# Substitutions in a minibinder against a Streptomycetaceae SRPBCC protein

The target was an SRPBCC domain-containing protein from Streptomycetaceae, and the sequence used may represent a single domain of it. The site combined an arginine-rich helical stretch near the C terminus with neighbouring loops and part of a strand.

Target sequence: MTVTHPWPWPPAHQPDRSALAVHNDVTTDLSPHDLWPVLLAAANWPTWYANARHVVLPPGQRHLALGTTFTWTTFHLRIESTVRECVPESRLAWDGRALGAAGYHRWALHPTAGGGTHLVTEEVQHGPAARLAAPAMRRALQRRHQIWLEGLVRHTRRNLA

Starting minibinder, 84 residues: MKKKKKYYDDDDDYDDDYDDDDEEFLKDKKEQKLDYIEIMPDFFKEFIKYKKKYPKNNPEYDEGAKLLLKIIFIKMKGFIKEFN

Modelled complex:
């Protein structure tokens, strides 16, 4: 069980007005400090999460930062995303645009007693394509985002070993 | 030179910089290909359901349906190529 501070969604990305909303979480003994740089290194996601491909950051940039616009492929769709929130070792969020859909994705790293982390990732989507595909896309997002969370933990642990 | 813009990526060339003994990633790669196959029928099912519910006189859904059909067609072309 985790105590959380309020973290409002942006006005344009409210879950109760969205075509879909998904929530995934996992708890690990790895610290937020160890997980954070692996999460920010988006160009490396394809080496441990197969649903992320062709991730392109601005030239010379190795880690996501506030205001970073990056392009990548997920679910075979080409996405353009911009980081809107970045609080070191705690919160990362970006919006995203694809043909016919827009969304907001956020990650939270909550410290646990004993030095571990409760990892949360959440996404909302809206737009006409998102509305029509929502039942199938919700299931796919739920499944793949769990793989992403667990992959982050696994890859971080392997890096420390 | 600029390349033509694509709204989806039908290239199945995965990154080769992964750890060769990461068995969970190897499993993810295999399942990602199968998910591609699984996802396409779900999109068709949802399109048919929405068209039955909104057969005509629904301009917002008509625009969304056109976009969804385009995405499904592009993905089905990729799916069919895997059988050849």
């Amino acid at each position: 069980m985790t105590v959380t501070h309020p973290w409002p969604w942006p006005p344009a990305h409210q879950p109760d007005r969205s075509a879909l909303a998904v929530h995934n979480d996992v708890t690990t003994d790895l610290s937020p400090h160890d997980l954070w740089p692996v999460l920010l290194a988006a160009a490396n996601w394809p080496t441990w999460y197969a649903n992320a491909r062709h991730v392109v950051l601005p030239p010379g940039q190795r880690h996501l930062a506030l205001g970073t616009t990056f392009t990548w492929t997920t679910f075979h769709l080409r996405i353009e995303s911009t980081v809107r929130e970045c609080v070191p070792e705690s919160r990362l969020a970006w919006d995203g645009r694809a043909l016919g859909a827009a969304g907001y994705h956020r990650w939270a790293l909550h410290p646990t007693a004993g030095g571990g982390t409760h990892l949360v990732t959440e996404e909302v989507q809206h737009g006409p394509a998102a509305r029509l595909a929502a039942p199938a896309m919700r299931r796919a997002l739920q499944r793949r985002h769990q793989i992403w969370l667990e992959g982050l933990v696994r890859h971080t642990r392997r890096n420390l070993a | 030179m600029k390349k033509k813009k694509k709204y989806y990526d039908d290239d199945d060339d995965y990154d080769d910089d992964y750890d060769d003994d990461d068995e969970e990633f190897l499993k993810d790669k295999k399942e990602q290909k199968l998910d591609y196959i699984e996802i396409m029928p779900d999109f068709f099912k949802e399109f048919i359901k929405y068209k039955k519910k909104y057969p005509k006189n629904n301009p917002e859904y008509d625009e969304g349906a056109k976009l969804l059909l385009k995405i499904i067609f592009i993905k089905m072309k990729g799916f069919i190529k895997e059988f050849n």

All structures and effects on binding described here were predicted by computation, not measured. Each round was compared with the parent, meaning the best design up to that point. Substitutions always refer to the binder, whose two main helices are called helix 1 and helix 2.

## Helix 1 and its neighbours

Round 1 introduced Q32->H + E60->I + L67->D, and predicted binding was stronger. In helix 1, Q32 had packed against target A50 and N51 and hydrogen-bonded to N51. Histidine kept these contacts and also lay against target R144, plausibly because its ring offers a flat surface along with polar atoms. Loop position 60 had no persistent contact in either form, while position 67 in helix 2 shifted from target L99 to G100. Elsewhere, binder F43 and K70 gained packing on target A136 and L99, respectively, and binder Y7 lost its contacts. The substitutions could not be credited separately, and all three were carried forward.

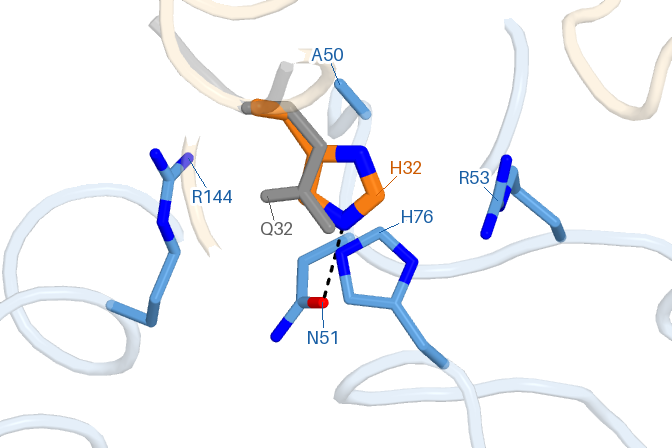
Q32->H near target A50, N51, R53, H76 and R144, with the old side chain in gray, the new one in orange and target residues in blue. In every panel, a dashed line is a polar contact in that particular model; the text counts only contacts that most of the models share.

In round 2, D19->T + Y36->N scored far below the parent, and the variant could not be placed reliably on the target. Both positions lay in helix 1, where D19 had formed a salt bridge with target R158 and Y36 had packed against target H76. The pair removed a negative charge and an aromatic ring at once, so the responsible change was unclear. The parent was retained.

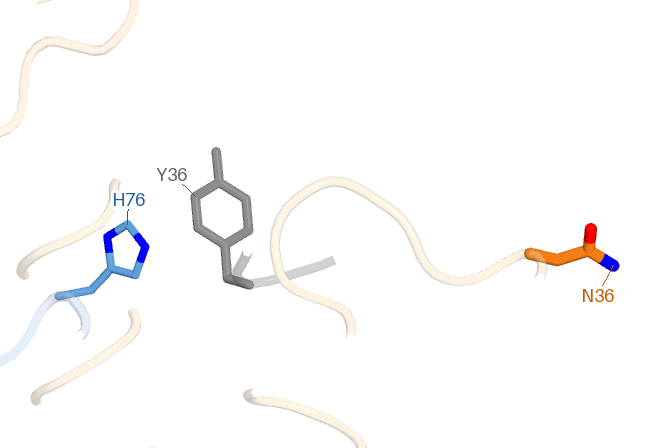
Y36->N beside target H76, with the variant superposed on the parent's pose.

Round 3 tested E46->L alone, which was expected to hurt greatly and was discarded. Late in helix 1, E46 had rested against target A133 and P135. Leucine might seem suited to such nonpolar neighbours, yet no dependable binding pose emerged. The glutamate had no salt bridge to the target, and its contacts did not explain the loss.

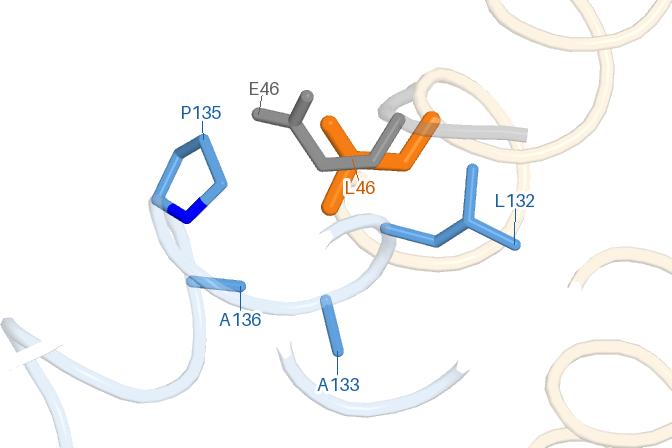
E46->L near target L132, A133, P135 and A136.

## The arginine-rich helix and the nonpolar patch

With D22->E + K75->I in round 4, the design scored above the parent. D22 in helix 1 had packed against target R154 and R158 and formed a salt bridge with R154. K75 in helix 2 had hydrogen-bonded to the backbone of target F75. Neither replacement held a lasting contact in this model, and the salt bridge from binder D19 to target R158 also disappeared. However, binder D17, Y18 and D21 gained packing on target R157, R158 and R154, respectively. The benefit may therefore have come from helix 1 settling differently against these arginines. Both substitutions were kept.

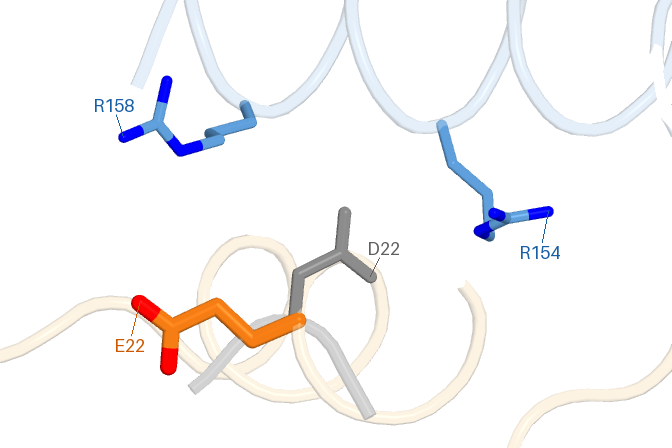
D22->E near target R154 and R158.

Predicted binding was far weaker in round 5, after D28->V + K70->R, and the parent stayed in place. D28 in helix 1 had hydrogen-bonded to the backbone of target A50 and packed against A50 and I147. K70 in helix 2 had lain against target L99. The variant had no trustworthy pose. Valine cannot make that side-chain hydrogen bond, whereas arginine preserves lysine's charge, so position 28 was the likelier cause, although this round did not isolate it.

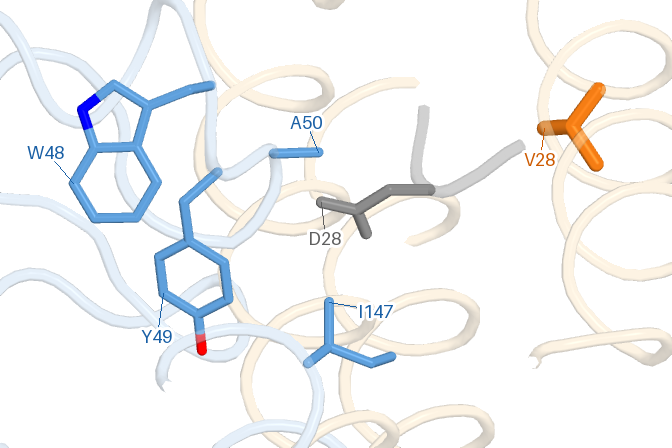
D28->V near target W48, Y49, A50 and I147, with the variant superposed on the parent's pose.

The single substitution of round 6, F43->L, was expected to help and was adopted. In helix 1, phenylalanine had packed against target A136 and M137. Leucine kept both and added A133, suggesting that a smaller, branched side chain fitted this nonpolar helical surface better than a rigid ring. Binder Y36 also exchanged its hydrogen bond to target H76 for bonds to N51 and the F75 backbone. The gain came even though binder D42 lost its salt bridge to target R139 in this model.

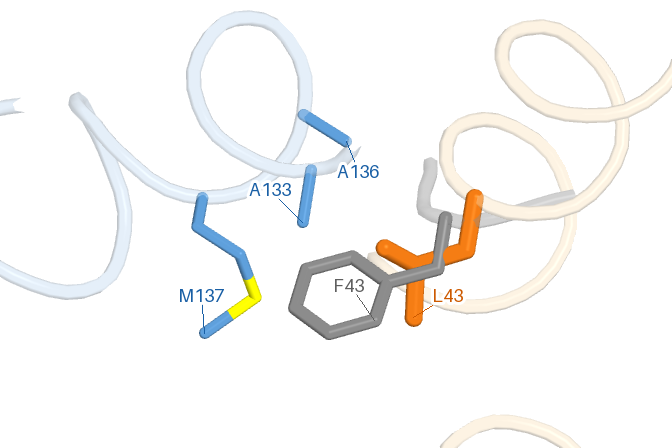
F43->L against target A133, A136 and M137.

Round 7 combined Y18->F + E46->H + I71->E and scored far below the parent, with no reliable placement of the binder. Phenylalanine lacked the hydroxyl with which Y18 had probably made its hydrogen bond to target R158. Histidine replaced the glutamate resting on target P135. In helix 2, glutamate put a charge where I71 had packed against target L77 and L99, a poor match for two leucines. Any of these could have contributed, and none was retained.

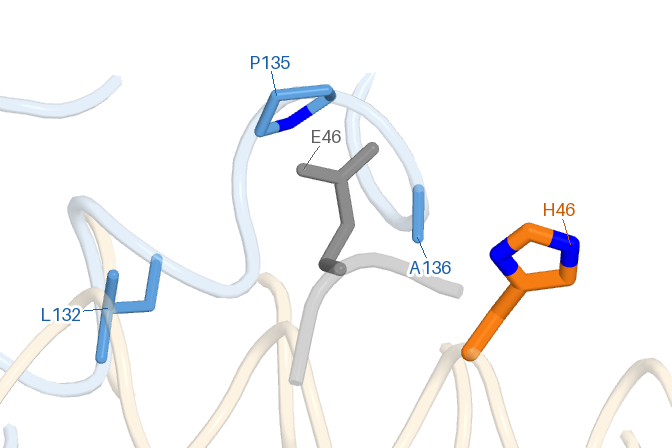
E46->H near target L132, P135 and A136, with the variant superposed on the parent's pose.

## Aromatic positions of helix 1

In round 8, F25->W + E38->D + I74->T gave weaker predicted binding and was set aside. Tryptophan covered the same target residues as F25, namely T47, W48, Y49 and A50, so its larger ring found no new partner. Position 38 had no sustained contact before or after. In helix 2, I74 had packed against target H76 and L77, whereas the smaller, more polar threonine reached only L77. Binder D21 and D67 also lost packing on target R158 and L99, respectively. Reduced packing was a plausible cause, but could not be assigned to one substitution.

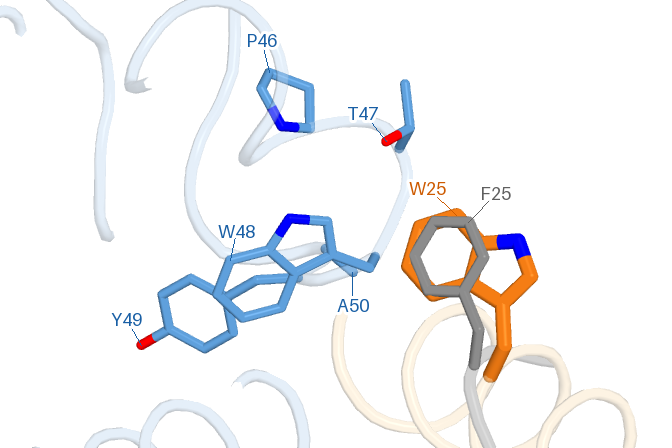
F25->W beside target P46, T47, W48, Y49 and A50.

Round 9, D21->E + Y50->A + K56->P, scored about level with the parent, which was kept. Like aspartate, E21 packed against target R154, H155 and R158 and hydrogen-bonded to H155, and it added a salt bridge to R158. Alanine at position 50 still touched target L132 despite the missing ring, and loop position 56 had no regular contact in either form. The new salt bridge thus brought no net gain in this combination, although opposing effects could have cancelled.

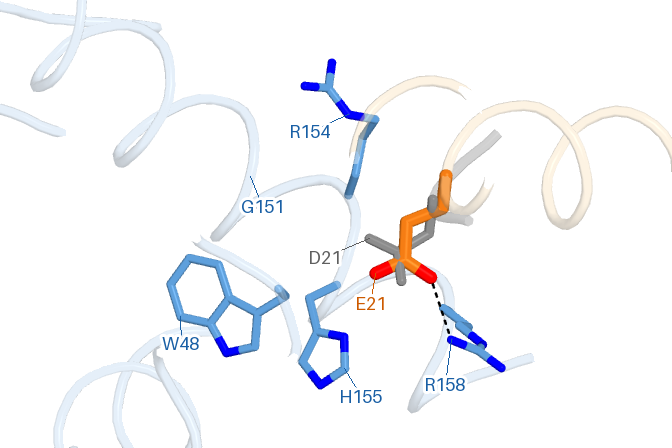
D21->E near target W48, G151, R154, H155 and R158.

Y36->N + I39->L made predicted binding stronger in round 10, and both entered the parent. Y36 had packed against target F75 and H76, with hydrogen bonds to N51 and the F75 backbone. The shorter asparagine contacted only H76, by packing and a hydrogen bond. One turn along helix 1, I39 had touched target M137 and A140, whereas leucine touched F75, A136 and M137. Leucine may have taken over the packing on F75 that tyrosine gave up. Since Y36->N had also been part of the much poorer round 2 variant, its effect may have depended on the surrounding residues, and neither round isolated it.

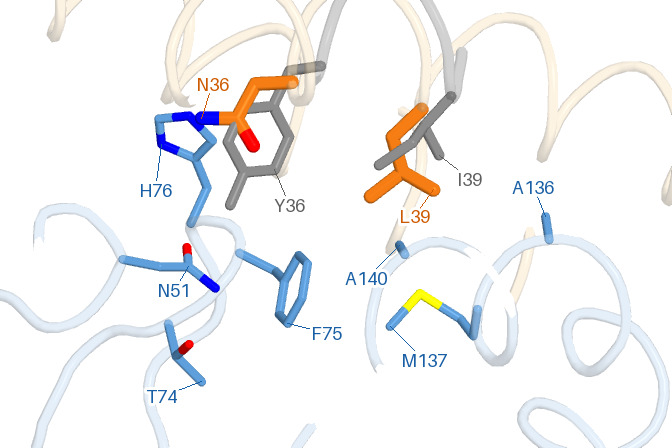
Y36->N + I39->L among target N51, T74, F75, H76, A136, M137 and A140.

## Position 46 and the edges of the interface

In round 11, E46->L + D67->E was expected to hurt greatly and was not carried forward. This time a pose was obtained, in which L46 kept the contact with target P135 and added A133. D67 had packed against target L99 and G100, while the longer glutamate touched only G100. Along helix 1, binder D21 lost packing and a backbone hydrogen bond to target R154, although binder E24 gained a salt bridge to it. Round 3 made leucine the natural suspect, but D67->E may have contributed.

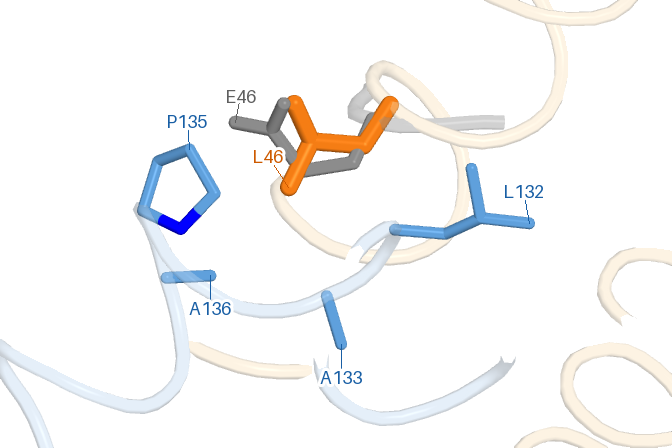
E46->L beside target L132, A133, P135 and A136.

Round 12 introduced F79->Y, which left predicted binding essentially unchanged, so the parent stood. Both rings, late in helix 2, only grazed target H76, and the added hydroxyl found no partner on the target. Elsewhere, binder Y61 gained packing on target P128 and L132, while binder E82 lost packing on H76, with no net benefit.

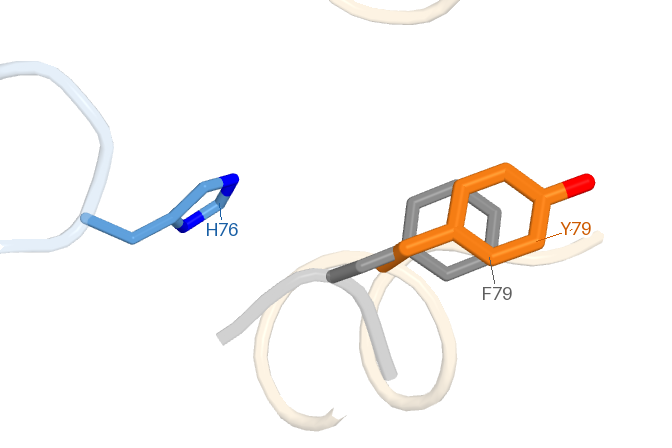
F79->Y near target H76.

The round 13 variant, K3->I + E46->L + K56->P, scored below the parent and was dropped. Loop positions 3 and 56 made no consistent target contact before or after. L46 again reached target A133 as well as P135, while binder L68 lost its packing on target L132. Every variant that replaced E46 had now scored lower, even where leucine added a nonpolar contact. Glutamate may have mattered through its charge near this arginine-rich target or through the binder's own structure, but the contacts did not settle this.

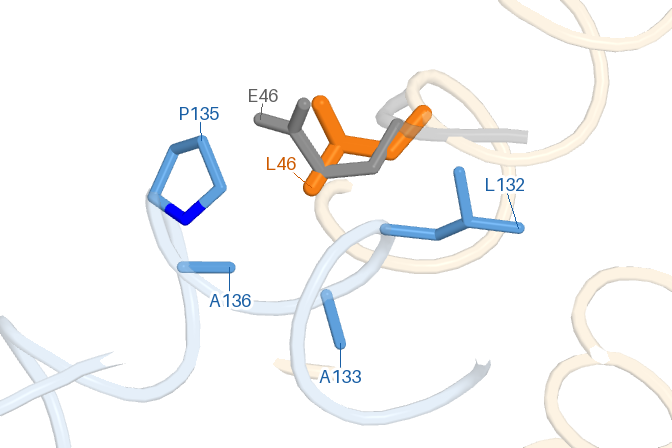
E46->L with target L132, A133, P135 and A136.

## The target-facing side of helix 1

Round 14 applied D28->V alone, and predicted binding was far weaker, with no credible pose. In this parent, D28 hydrogen-bonded to the backbone of target A50, packed against A50 and I147, and formed a salt bridge with R144. It thus linked a target loop to the long helix, probably through polar interactions that valine could not replace. This substitution alone could account for the round 5 result, and aspartate was retained.

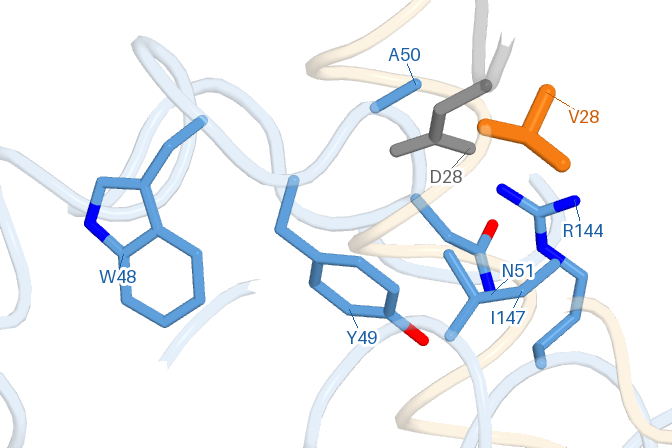
D28->V near target W48, Y49, A50, N51, R144 and I147, with the variant superposed on the parent's pose.

Y14->V, in round 15, scored about the same as the parent and was not adopted. Near the start of helix 1, tyrosine had packed against A161, the target's terminal residue, whereas valine had no lasting contact. Binder L68 and E82 also lost packing on target L132 and H76, respectively. These contacts appeared to contribute little.

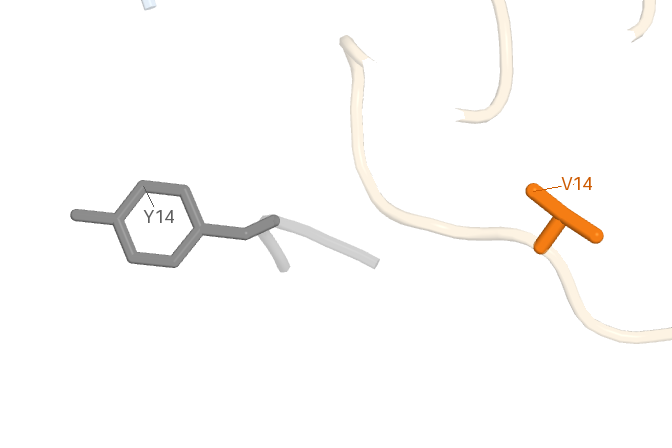
Y14->V, with the parent superposed on the variant's pose and no target residue close enough to be drawn.

In round 16, D35->G + D42->L scored far below the parent, leaving no dependable pose, and was rejected. D35 had formed salt bridges with target R143 and R144, and D42 with target R139. Both replacements removed negative charge opposite these arginines, and glycine may also have destabilized helix 1. Their separate effects were not resolved.

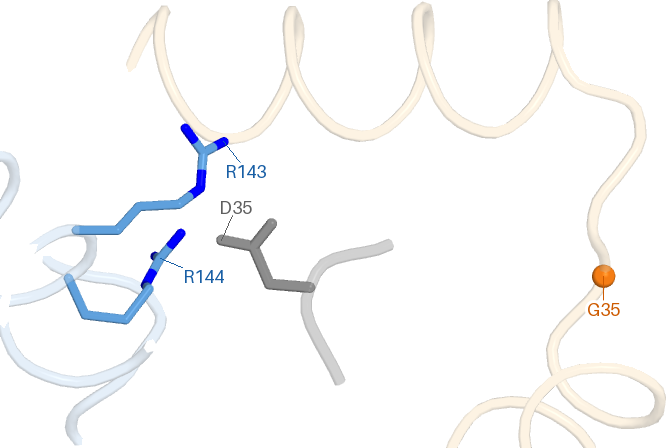
D35->G near target R143 and R144, with the variant superposed on the parent's pose.

Round 17 tested K29->V, which was expected to hurt greatly and was not kept. K29 in helix 1 had only brushed target A50, yet the variant could not be positioned with confidence. That marginal contact did not explain the result. Valine favors helices less than lysine does, so an effect on the binder's own structure was one possibility.

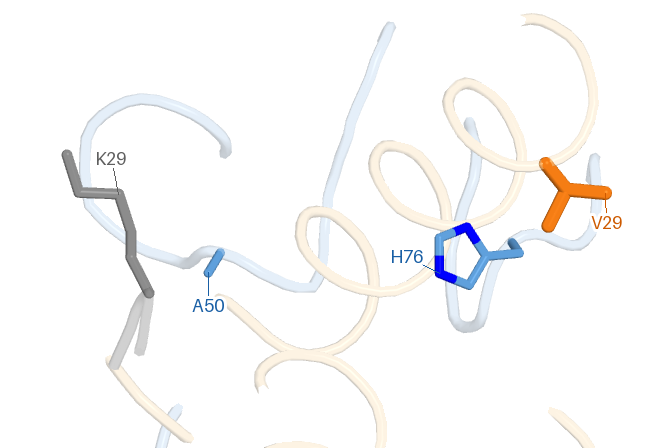
K29->V near target A50 and H76, with the variant superposed on the parent's pose.

## The complete interface

The best design was the round 10 variant, which carried D22->E + Q32->H + Y36->N + I39->L + F43->L + E60->I + L67->D + K75->I. It scored far above the starting design, and its interface was predicted with confidence.

Final sequence: MKKKKKYYDDDDDYDDDYDDDEEEFLKDKKEHKLDNIELMPDLFKEFIKYKKKYPKNNPIYDEGAKDLLKIIFIIMKGFIKEFN

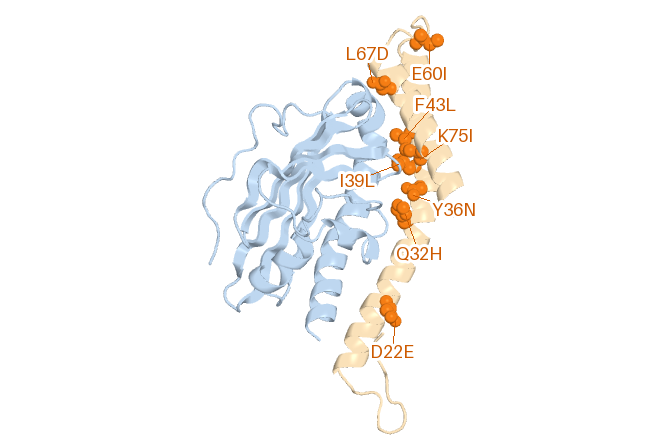
The whole final complex, with the target in pale blue, the binder in pale orange and side chains that differ from the start as orange spheres.

The predictions favored a long helix presenting acidic side chains to the target's arginines. Binder D21 paired with R154 and R158, D28 with R144, D35 with R143 and R144, E31 with R143, and D42 with R139. The clearest evidence was for D28, which also hydrogen-bonded to the target's A50 backbone.

Between these charges, the predictions favored leucines at binder positions 39 and 43 against the patch formed by target F75, A133, A136 and M137, with only L43 tested alone. Binder F25 covered the target from T47 to A50, and the polar H32 and N36 hydrogen-bonded to target N51 and H76, respectively. On helix 2, nonpolar I71 and I74 packed against target L77, with I71 also reaching L99.

The predictions disfavored valine at binder positions 28 and 29 and leucine in place of E46. They also disfavored combinations that removed D35 and D42 or made positions 71 or 74 polar. Positions 14 and 79 tolerated the substitutions tried, and extra contacts alone did not reliably make predicted binding stronger.